The target is MAFB alternative from Haemophilus, possibly a single domain of it.

Target sequence: MVGKEISDGHAFSKHVIKQGEFKNVNVSTRENFEKHIEHVINNYTSFKELSNGRSAYWHEASGTVVIRNPKAKDGRTAFQPKDGRKDFDEKLK

Starting minibinder sequence: GLSLAEEIEEVLDDIYDNNDPPGSFRFYDYLAVDLLENGGDAEDYERGIEFLEWVKENYGSSLSPEQLAVVDRALAALREALAAQ

Predicted complex (target, then binder):
């Protein structure tokens, strides 16, 4: 599952632990990160197909982006962008 | 040893942590790392190259010689991949 791939990969160490993201949704463990990512994928506000088989999910209530790349061992990433939806709409390609 | 993708990610994270770059930085740094690990199409390589060139222009003077060498190696890899398209 995408949530497990991302939560077991680099995104947890980078975004949850090092950057301190996702405190507003009480994510501090890989298990809770996995559950949050799956929640975003199942309840997204916006979705984009990106180039080269990648895709992205925006969840407005939590300010979360999930970026999936099926080719990536770590599923790719999930983070909370500083400028919210604006960067998702305008910069993510 | 670290892969080139891991090396560039460390450099970009150092920039992010110490310089408060624009919020859009996070959307470009993910792509640069993903391309080095997993590939992309020509437009992806062009965007990654443009981003790393922008990094050199805006932060190059604050990078160590070792960090700058990592950026240059990443650029070379992306340029080679673009040429192979």
């Amino acid at each position: 599952m995408v949530g497990k791939e991302i939560s077991d990969g680099h995104a947890f160490s980078k975004h949850v632990i090092k950057q301190g993201e996702f405190k507003n949704v009480n994510v501090s463990t890989r298990e809770n990160f996995e559950k949050h990512i799956e929640h975003v994928i199942n309840n997204y506000t916006s979705f984009k197909e990106l180039s080269n088989g990648r895709s992205a999910y925006w969840h407005e209530a939590s300010g979360t982006v999930v970026i999936r790349n099926p080719k990536a061992k770590d599923g790719r990433t999930a983070f909370q962008p500083k400028d919210g939806r604006k960067d998702f709409d305008e910069k993510l390609k | 040893g670290l892969s080139l993708a891991e090396e560039i990610e460390e450099v970009l994270d150092d920039i992010y942590d110490n310089n408060d770059p624009p919020g859009s930085f996070r959307f470009y740094d993910y792509l640069a790392v993903d391309l080095l690990e997993n590939g992309g199409d020509a437009e992806d390589y062009e965007r990654g190259i443009e981003f790393l060139e922008w990094v050199k222009e805006n932060y190059g003077s604050s990078l160590s010689p070792e960090q700058l060498a990592v950026v240059d190696r990443a650029l070379a890899a992306l340029r080679e991949a673009l040429a192979a398209q």

All structures and binding outcomes here are computed predictions, not measurements.

## Candidate 1

Binder Tyr28, which grazes target Lys91, goes to Glu, and Asn38, which rests on target Lys71 and Ala72, goes to His. The candidate ranks far lower than the starting design. It has no reliable pose, so contacts cannot explain why.

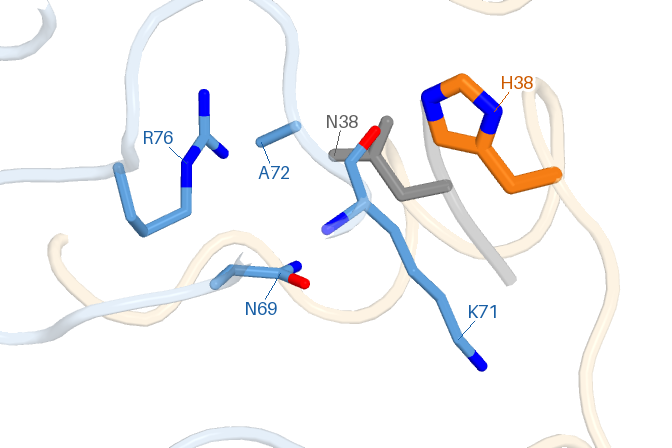
Binder Asn38 to His near target Lys71 and Ala72, with the old side chain gray, the new one orange and target residues blue. The close-ups each come from a single predicted structure, whose polar contacts are dashed; the text goes by what most predictions agree on, which may be fewer bonds.

## Candidate 2

The binder mutations are Phe27 to Tyr and Arg47 to Met. Phe27 sits among target Val65, Phe79, Pro81, Asp87, Phe88 and Leu92, while Arg47 hydrogen-bonds to target Ser51 and the Lys93 backbone. The ranking hardly moves, and the starting design remains the current lead. Tyr27 occupies the same largely hydrophobic patch, and Met47 lies against Lys93 without the hydrogen bonds, suggesting they are dispensable.

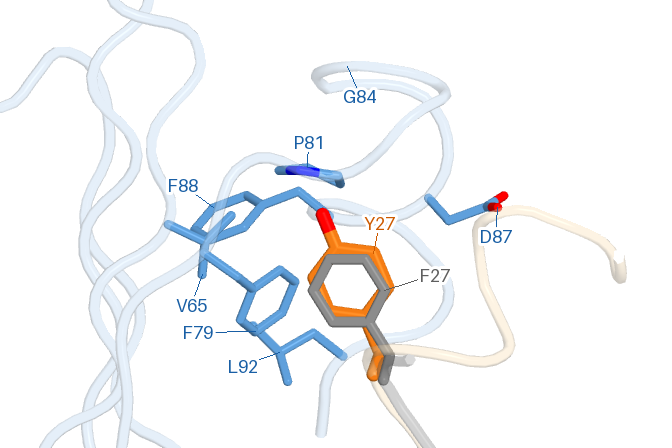
Binder Phe27 to Tyr among target Phe79, Pro81, Phe88 and Leu92.

## Candidate 3

Binder Tyr16, lying against target Gln19 and Lys82, changes to Arg, and Ser24, against target Lys91, to Thr. Predicted affinity falls sharply, leaving no dependable pose. Arginine may be unwelcome near Lys82, though either mutation could be responsible.

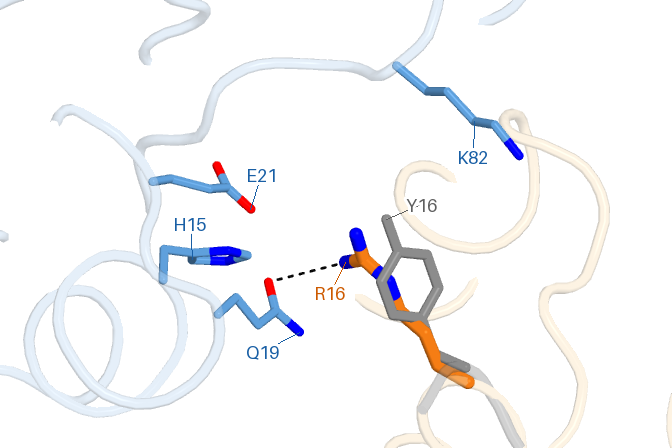
Binder Tyr16 to Arg near target Gln19 and Lys82.

## Candidate 4

Pro22 to Asp and Gly23 to Met alter the entry to the binder's second helix. Both original residues skim target Lys82, and Gly23 also skims Asp83 and Asp87. The pair is predicted to destabilize the complex greatly, and placement becomes uncertain. This turn may need the backbone shapes that proline and glycine favor.

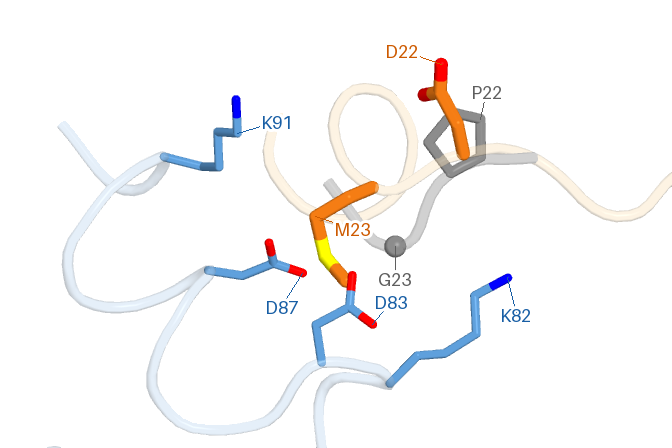
Binder Pro22 to Asp and Gly23 to Met, overlaid on the earlier pose near target Lys82, Asp83 and Asp87.

## Candidate 5

Binder Asp17, hydrogen-bonded to target Gln19, goes to Glu, and Tyr28, at the edge of target Lys91, to Phe. Predicted affinity is essentially unchanged, and neither is kept. Glu17 retains the bond and adds a salt bridge to target Lys18, Phe28 settles against Lys91, and binder Arg26 bonds to Gln19. Extra contacts evidently need not improve the ranking.

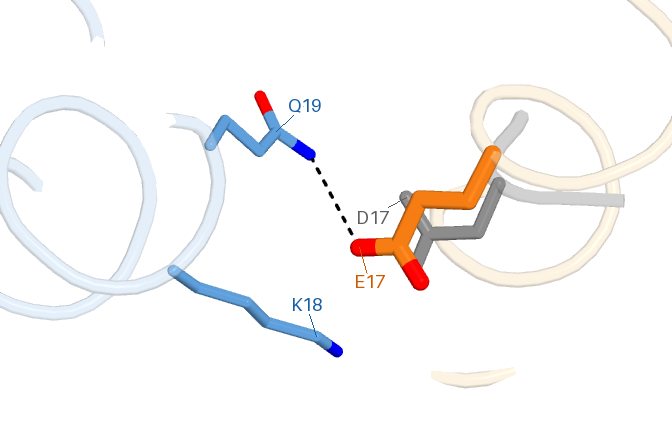
Binder Asp17 to Glu beside target Lys18 and Gln19.

## Candidate 6

Tyr16 to Ile and Phe27 to Ala remove binder rings from target Gln19 and Lys82 and from the hydrophobic patch, respectively. The modelled interface deteriorates severely, with no convincing pose. Alanine is probably too small to cover the patch, although Ile16 may contribute.

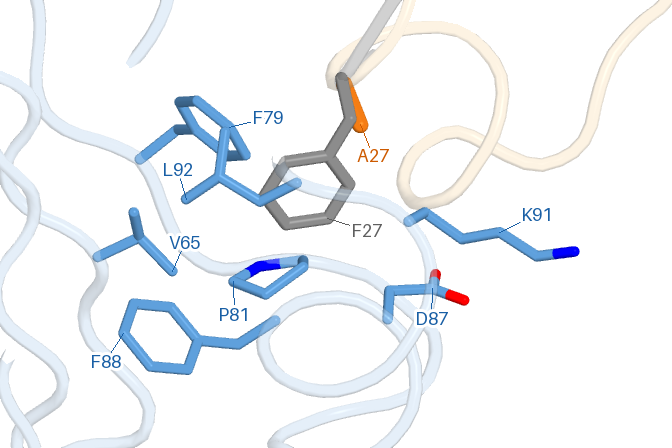
Binder Phe27 to Ala, overlaid on the earlier pose near target Phe79, Phe88 and Leu92.

## Candidate 7

Binder Tyr28 goes to Arg and Leu31 to Lys, replacing residues that only brush target Lys91 and Arg54, respectively. This candidate ranks much lower and cannot be placed reliably. Repulsion from those positive target residues is a plausible cause.

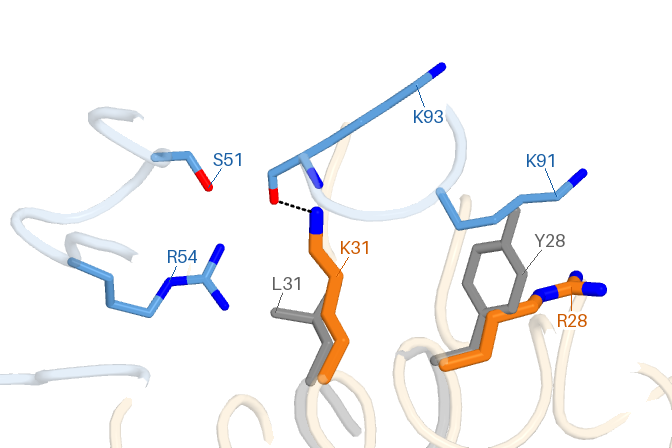
Binder Tyr28 to Arg and Leu31 to Lys near target Arg54 and Lys91.

## Candidate 8

Binder Asn38, against target Lys71 and Ala72, changes to Gln, and loop residue Gly40, just reaching target Asn52, to Met. Predicted affinity falls steeply. No trustworthy pose emerges, but the loop may need glycine's flexibility.

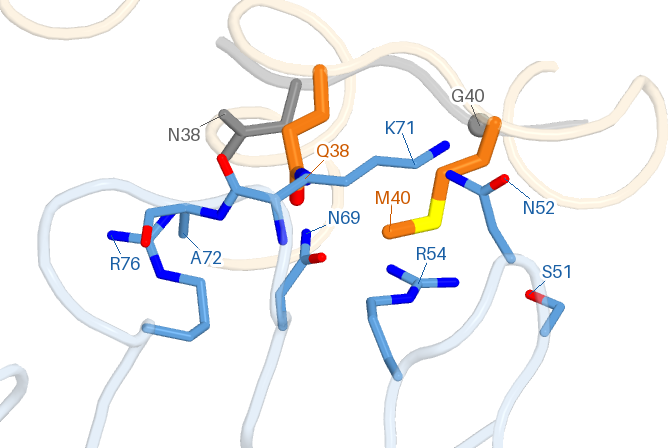
Binder Asn38 to Gln and Gly40 to Met, overlaid on the earlier pose near target Asn52, Lys71 and Ala72.

## Candidate 9

Binder Arg26, touching target His15 and Phe79 close to the like charge of Lys14, goes to His, while Phe27, on the hydrophobic patch, goes to Asp. The complex is predicted to be strongly destabilized, its geometry unresolved. Burying a carboxylate in that patch would probably be costly.

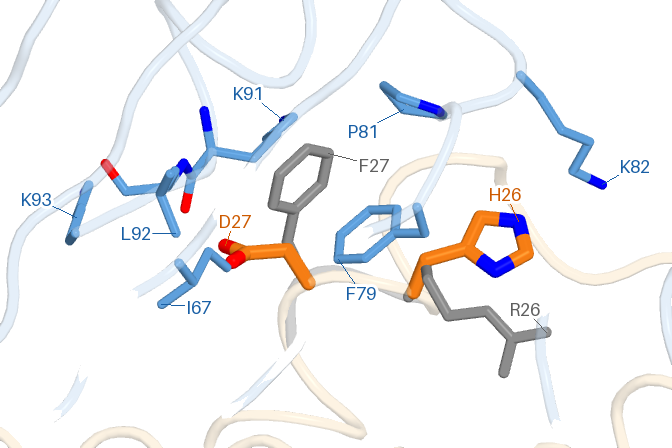
Binder Arg26 to His and Phe27 to Asp, overlaid on the earlier pose near target Phe79, Pro81 and Leu92.

## Candidate 10

Binder Pro21, whose backbone bonds to target Lys82, changes to Val, and Asn38, on target Lys71 and Ala72, to Met. The candidate ranks lower. Without a credible pose, the cause remains open.

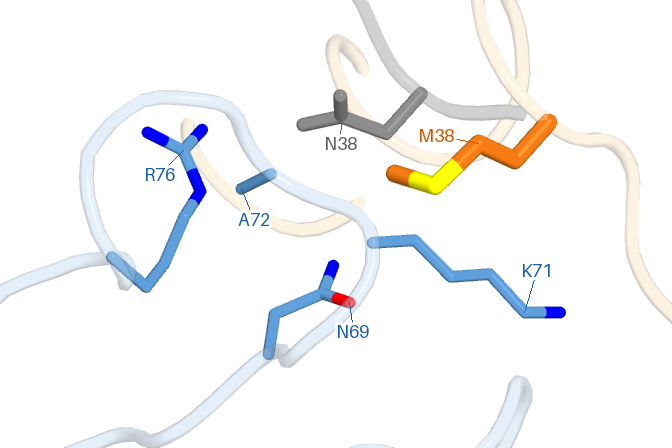
Binder Asn38 to Met near target Lys71 and Ala72.

## Candidate 11

Binder Glu9, salt-bridged to target Lys14, goes to Asn, and Arg26, near that lysine and against target His15 and Phe79, goes to Gln. Predicted affinity rises sharply, making this the current lead.

Asn9 hydrogen-bonds to Lys14, while Gln26 keeps Phe79 and bonds to the target's Lys82 backbone. Binder Asp29 now pairs with Lys14 and Tyr30 reaches target Thr77, though binder Asp17 loses its bond to Gln19. Relieving repulsion while gaining a backbone bond is a likely explanation, but neither mutation is tested alone.

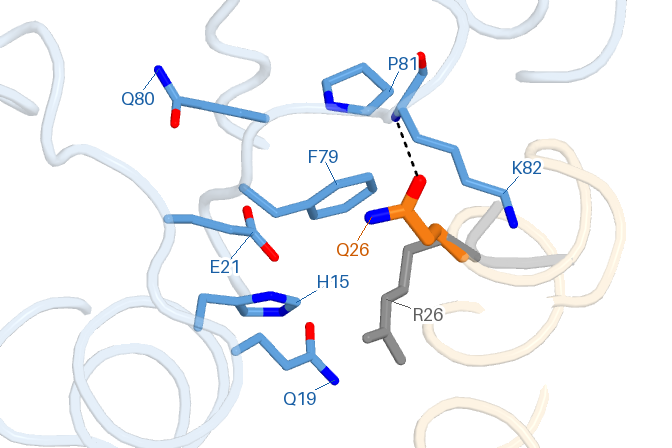
Binder Arg26 to Gln near target His15, Phe79 and Lys82.

## Candidate 12

Binder Gln26, on target Phe79 and the Lys82 backbone, changes to Asp, and Arg47, against target Lys93, to Glu. The result ranks far below the current lead, with no well-defined pose. Aspartate is shorter and lacks glutamine's hydrogen-bond donor, which may matter here.

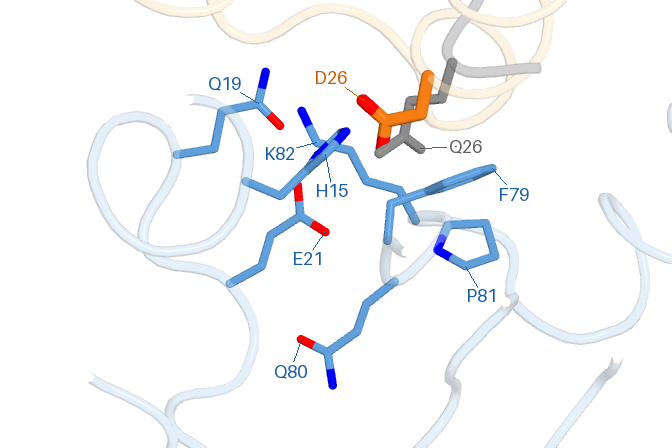
Binder Gln26 to Asp near target Phe79 and Lys82.

## Candidate 13

The binder takes Tyr30 to Asp and Asp44 to Pro. Tyr30 bonds to target Arg54 and lies across Ile67, Arg76, Thr77 and Leu92; Asp44 engages target Ser51 and Arg54. The modelled interface deteriorates badly.

Asp30 pairs with Arg76 and keeps Thr77 but abandons the hydrophobic residues, while Pro44 scarcely reaches the target. Binder Phe27 loses target Val65 and Phe88, and binder Asp34 loses Arg54. Lost ring packing and a proline in the third helix probably both hurt.

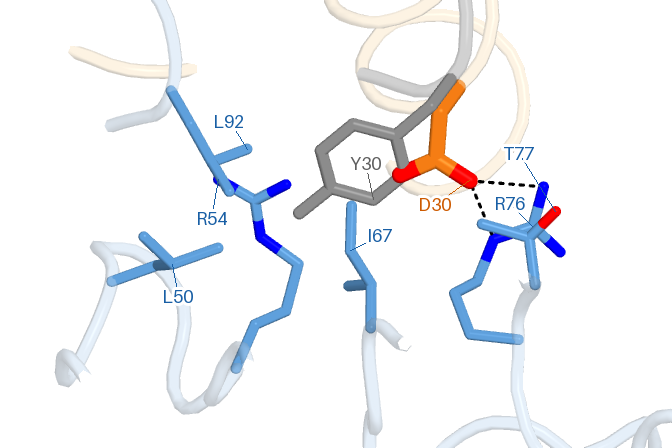
Binder Tyr30 to Asp among target Ile67, Arg76, Thr77 and Leu92.

## Candidate 14

Binder Phe27, on the hydrophobic patch, goes to Gln, and Gly40, skimming target Asn52 and Arg54, to Ala. Predicted affinity falls heavily, and docking is uncertain. A polar amide is probably a poor substitute for the ring, though Ala40 may share the blame.

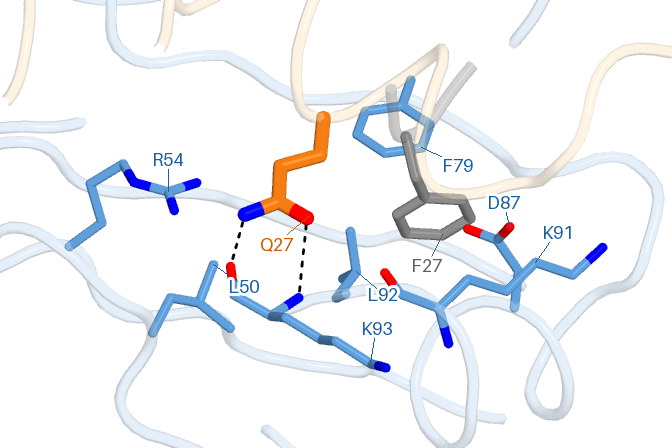
Binder Phe27 to Gln near target Phe79 and Leu92.

## Candidate 15

Binder Asp20, salt-bridged to target Lys82, changes to Asn, and Tyr28, grazing target Lys91, to Phe. Together they are predicted to stabilize the complex, and both enter the current lead. Asn20 hydrogen-bonds to Lys82, Phe28 rests on Lys91, and binder Gln26 adds contact with target Pro81 and the Gln80 backbone. Phe28 brought no net gain in candidate 5, which hints at Asn20 without isolating it.

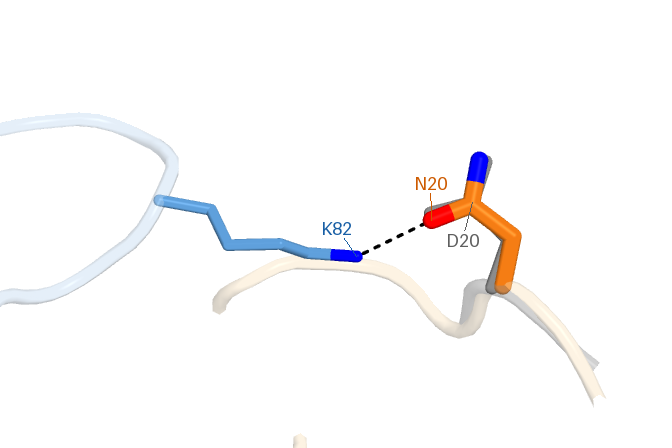
Binder Asp20 to Asn beside target Lys82.

## Candidate 16

Binder Asp17, now paired with target Lys18, goes to Glu, and Asn20, bonded to target Lys82, to Lys. The ranking holds level, and the current lead stays. Glu17 merely rests against Lys18 and Lys20 hardly meets Lys82, so neither polar contact seems essential.

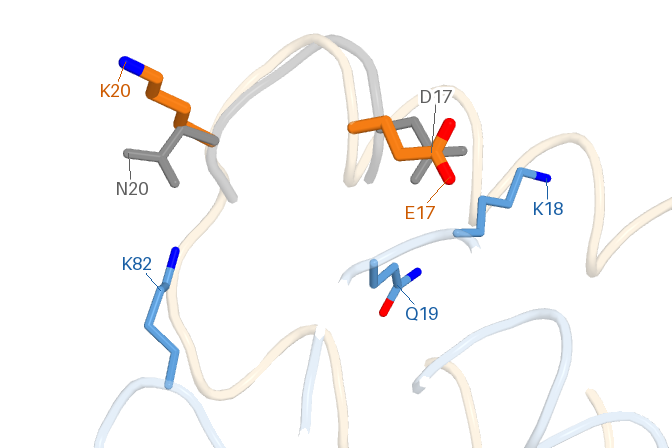
Binder Asp17 to Glu and Asn20 to Lys near target Lys18 and Lys82.

## Candidate 17

Binder Tyr16, on target Gln19, changes to Glu, and Phe28, on target Lys91, to Trp. This candidate ranks far lower. Glu16 keeps Gln19 and pairs with target Lys14, and binder Asp17 regains Gln19, but Trp28 finds no lasting contact. Binder Asn9, Gly23 and Gln26 lose hydrogen bonds to target Lys14, Asp83 and Gln80, respectively, suggesting a wider disturbance of the fit.

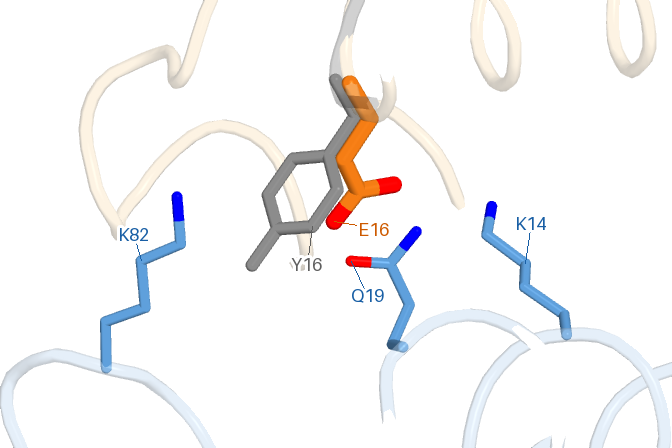
Binder Tyr16 to Glu near target Lys14, Gln19 and Lys82.

## Candidate 18

Binder Phe27, on the hydrophobic patch, goes to Tyr, and Phe28, against target Lys91, to Glu. A large fall in predicted affinity follows. Tyr27 keeps most of the packing and bonds to the target's Phe88 backbone, while Glu28 has no steady partner. Since Tyr27 was tolerated in candidate 2 and Glu28 also appeared in candidate 1, suspicion falls on the glutamate.

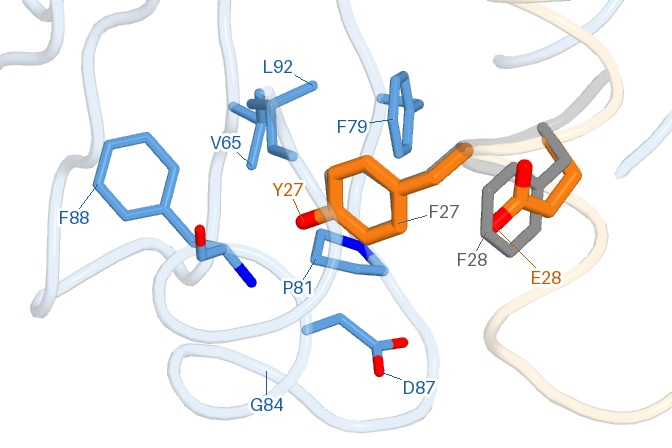
Binder Phe27 to Tyr and Phe28 to Glu, with target Phe79, Phe88 and Leu92.

## Candidate 19

Binder Asn9, hydrogen-bonded to target Lys14, changes to Ser, and Phe28, on target Lys91, to Gly. The modelled interface improves, and both mutations are kept. Ser9 only brushes Lys14, and Gly28 makes no persistent contact. Binder Tyr16 and Gln26 gain packing against target Lys82, while Phe27 loses target Val65. The binder may settle differently, but these contacts do not clearly explain the gain.

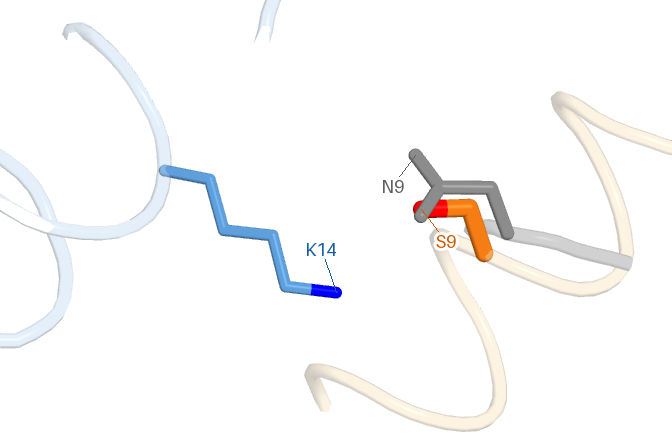
Binder Asn9 to Ser beside target Lys14.

## What the target wants

Candidate 19 is the best overall and ranks far higher than the start. It carries Glu9 to Ser, Asp20 to Asn, Arg26 to Gln and Tyr28 to Gly, and its interface is confidently predicted.

Final sequence: GLSLAEEISEVLDDIYDNNNPPGSFQFGDYLAVDLLENGGDAEDYERGIEFLEWVKENYGSSLSPEQLAVVDRALAALREALAAQ

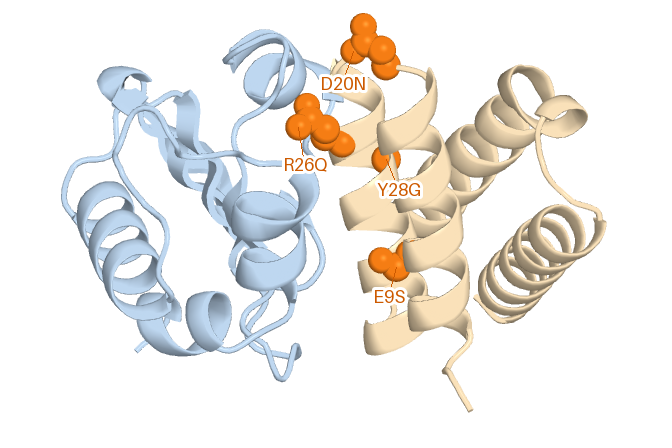
The final complex, with the target pale blue, the binder pale orange and side chains that differ from the start as orange spheres.

The predictions favor an interface built on the binder's second helix. Position 27 suits an aromatic ring against target Phe79, Pro81, Phe88 and Leu92, and position 30 a tyrosine across target Ile67, Arg76 and Leu92. At position 26, they favor a neutral glutamine that reaches the target backbone at Gln80 and Lys82.

Around this core, the best model keeps binder Tyr16 against target Gln19 and Lys82 and sets binder acids against target bases: Asp13 and Asp29 with Lys14, Asp34 and Asp44 with Arg54, and Asp34 and Glu37 with Arg76. Most of these pairs go untested. Binder positions 9 and 20 appear to need no salt bridge, and position 28 no target contact, accepting Phe or Gly.

Because the mutations come in pairs, individual warnings are inferences. The predictions disfavor binders with small or polar nonaromatic residues at 27, Asp at 26 or 30, Glu, Arg or Trp at 28, Pro at 44, or replacements for Tyr16 and the prolines and glycines at 21 to 23 and 40.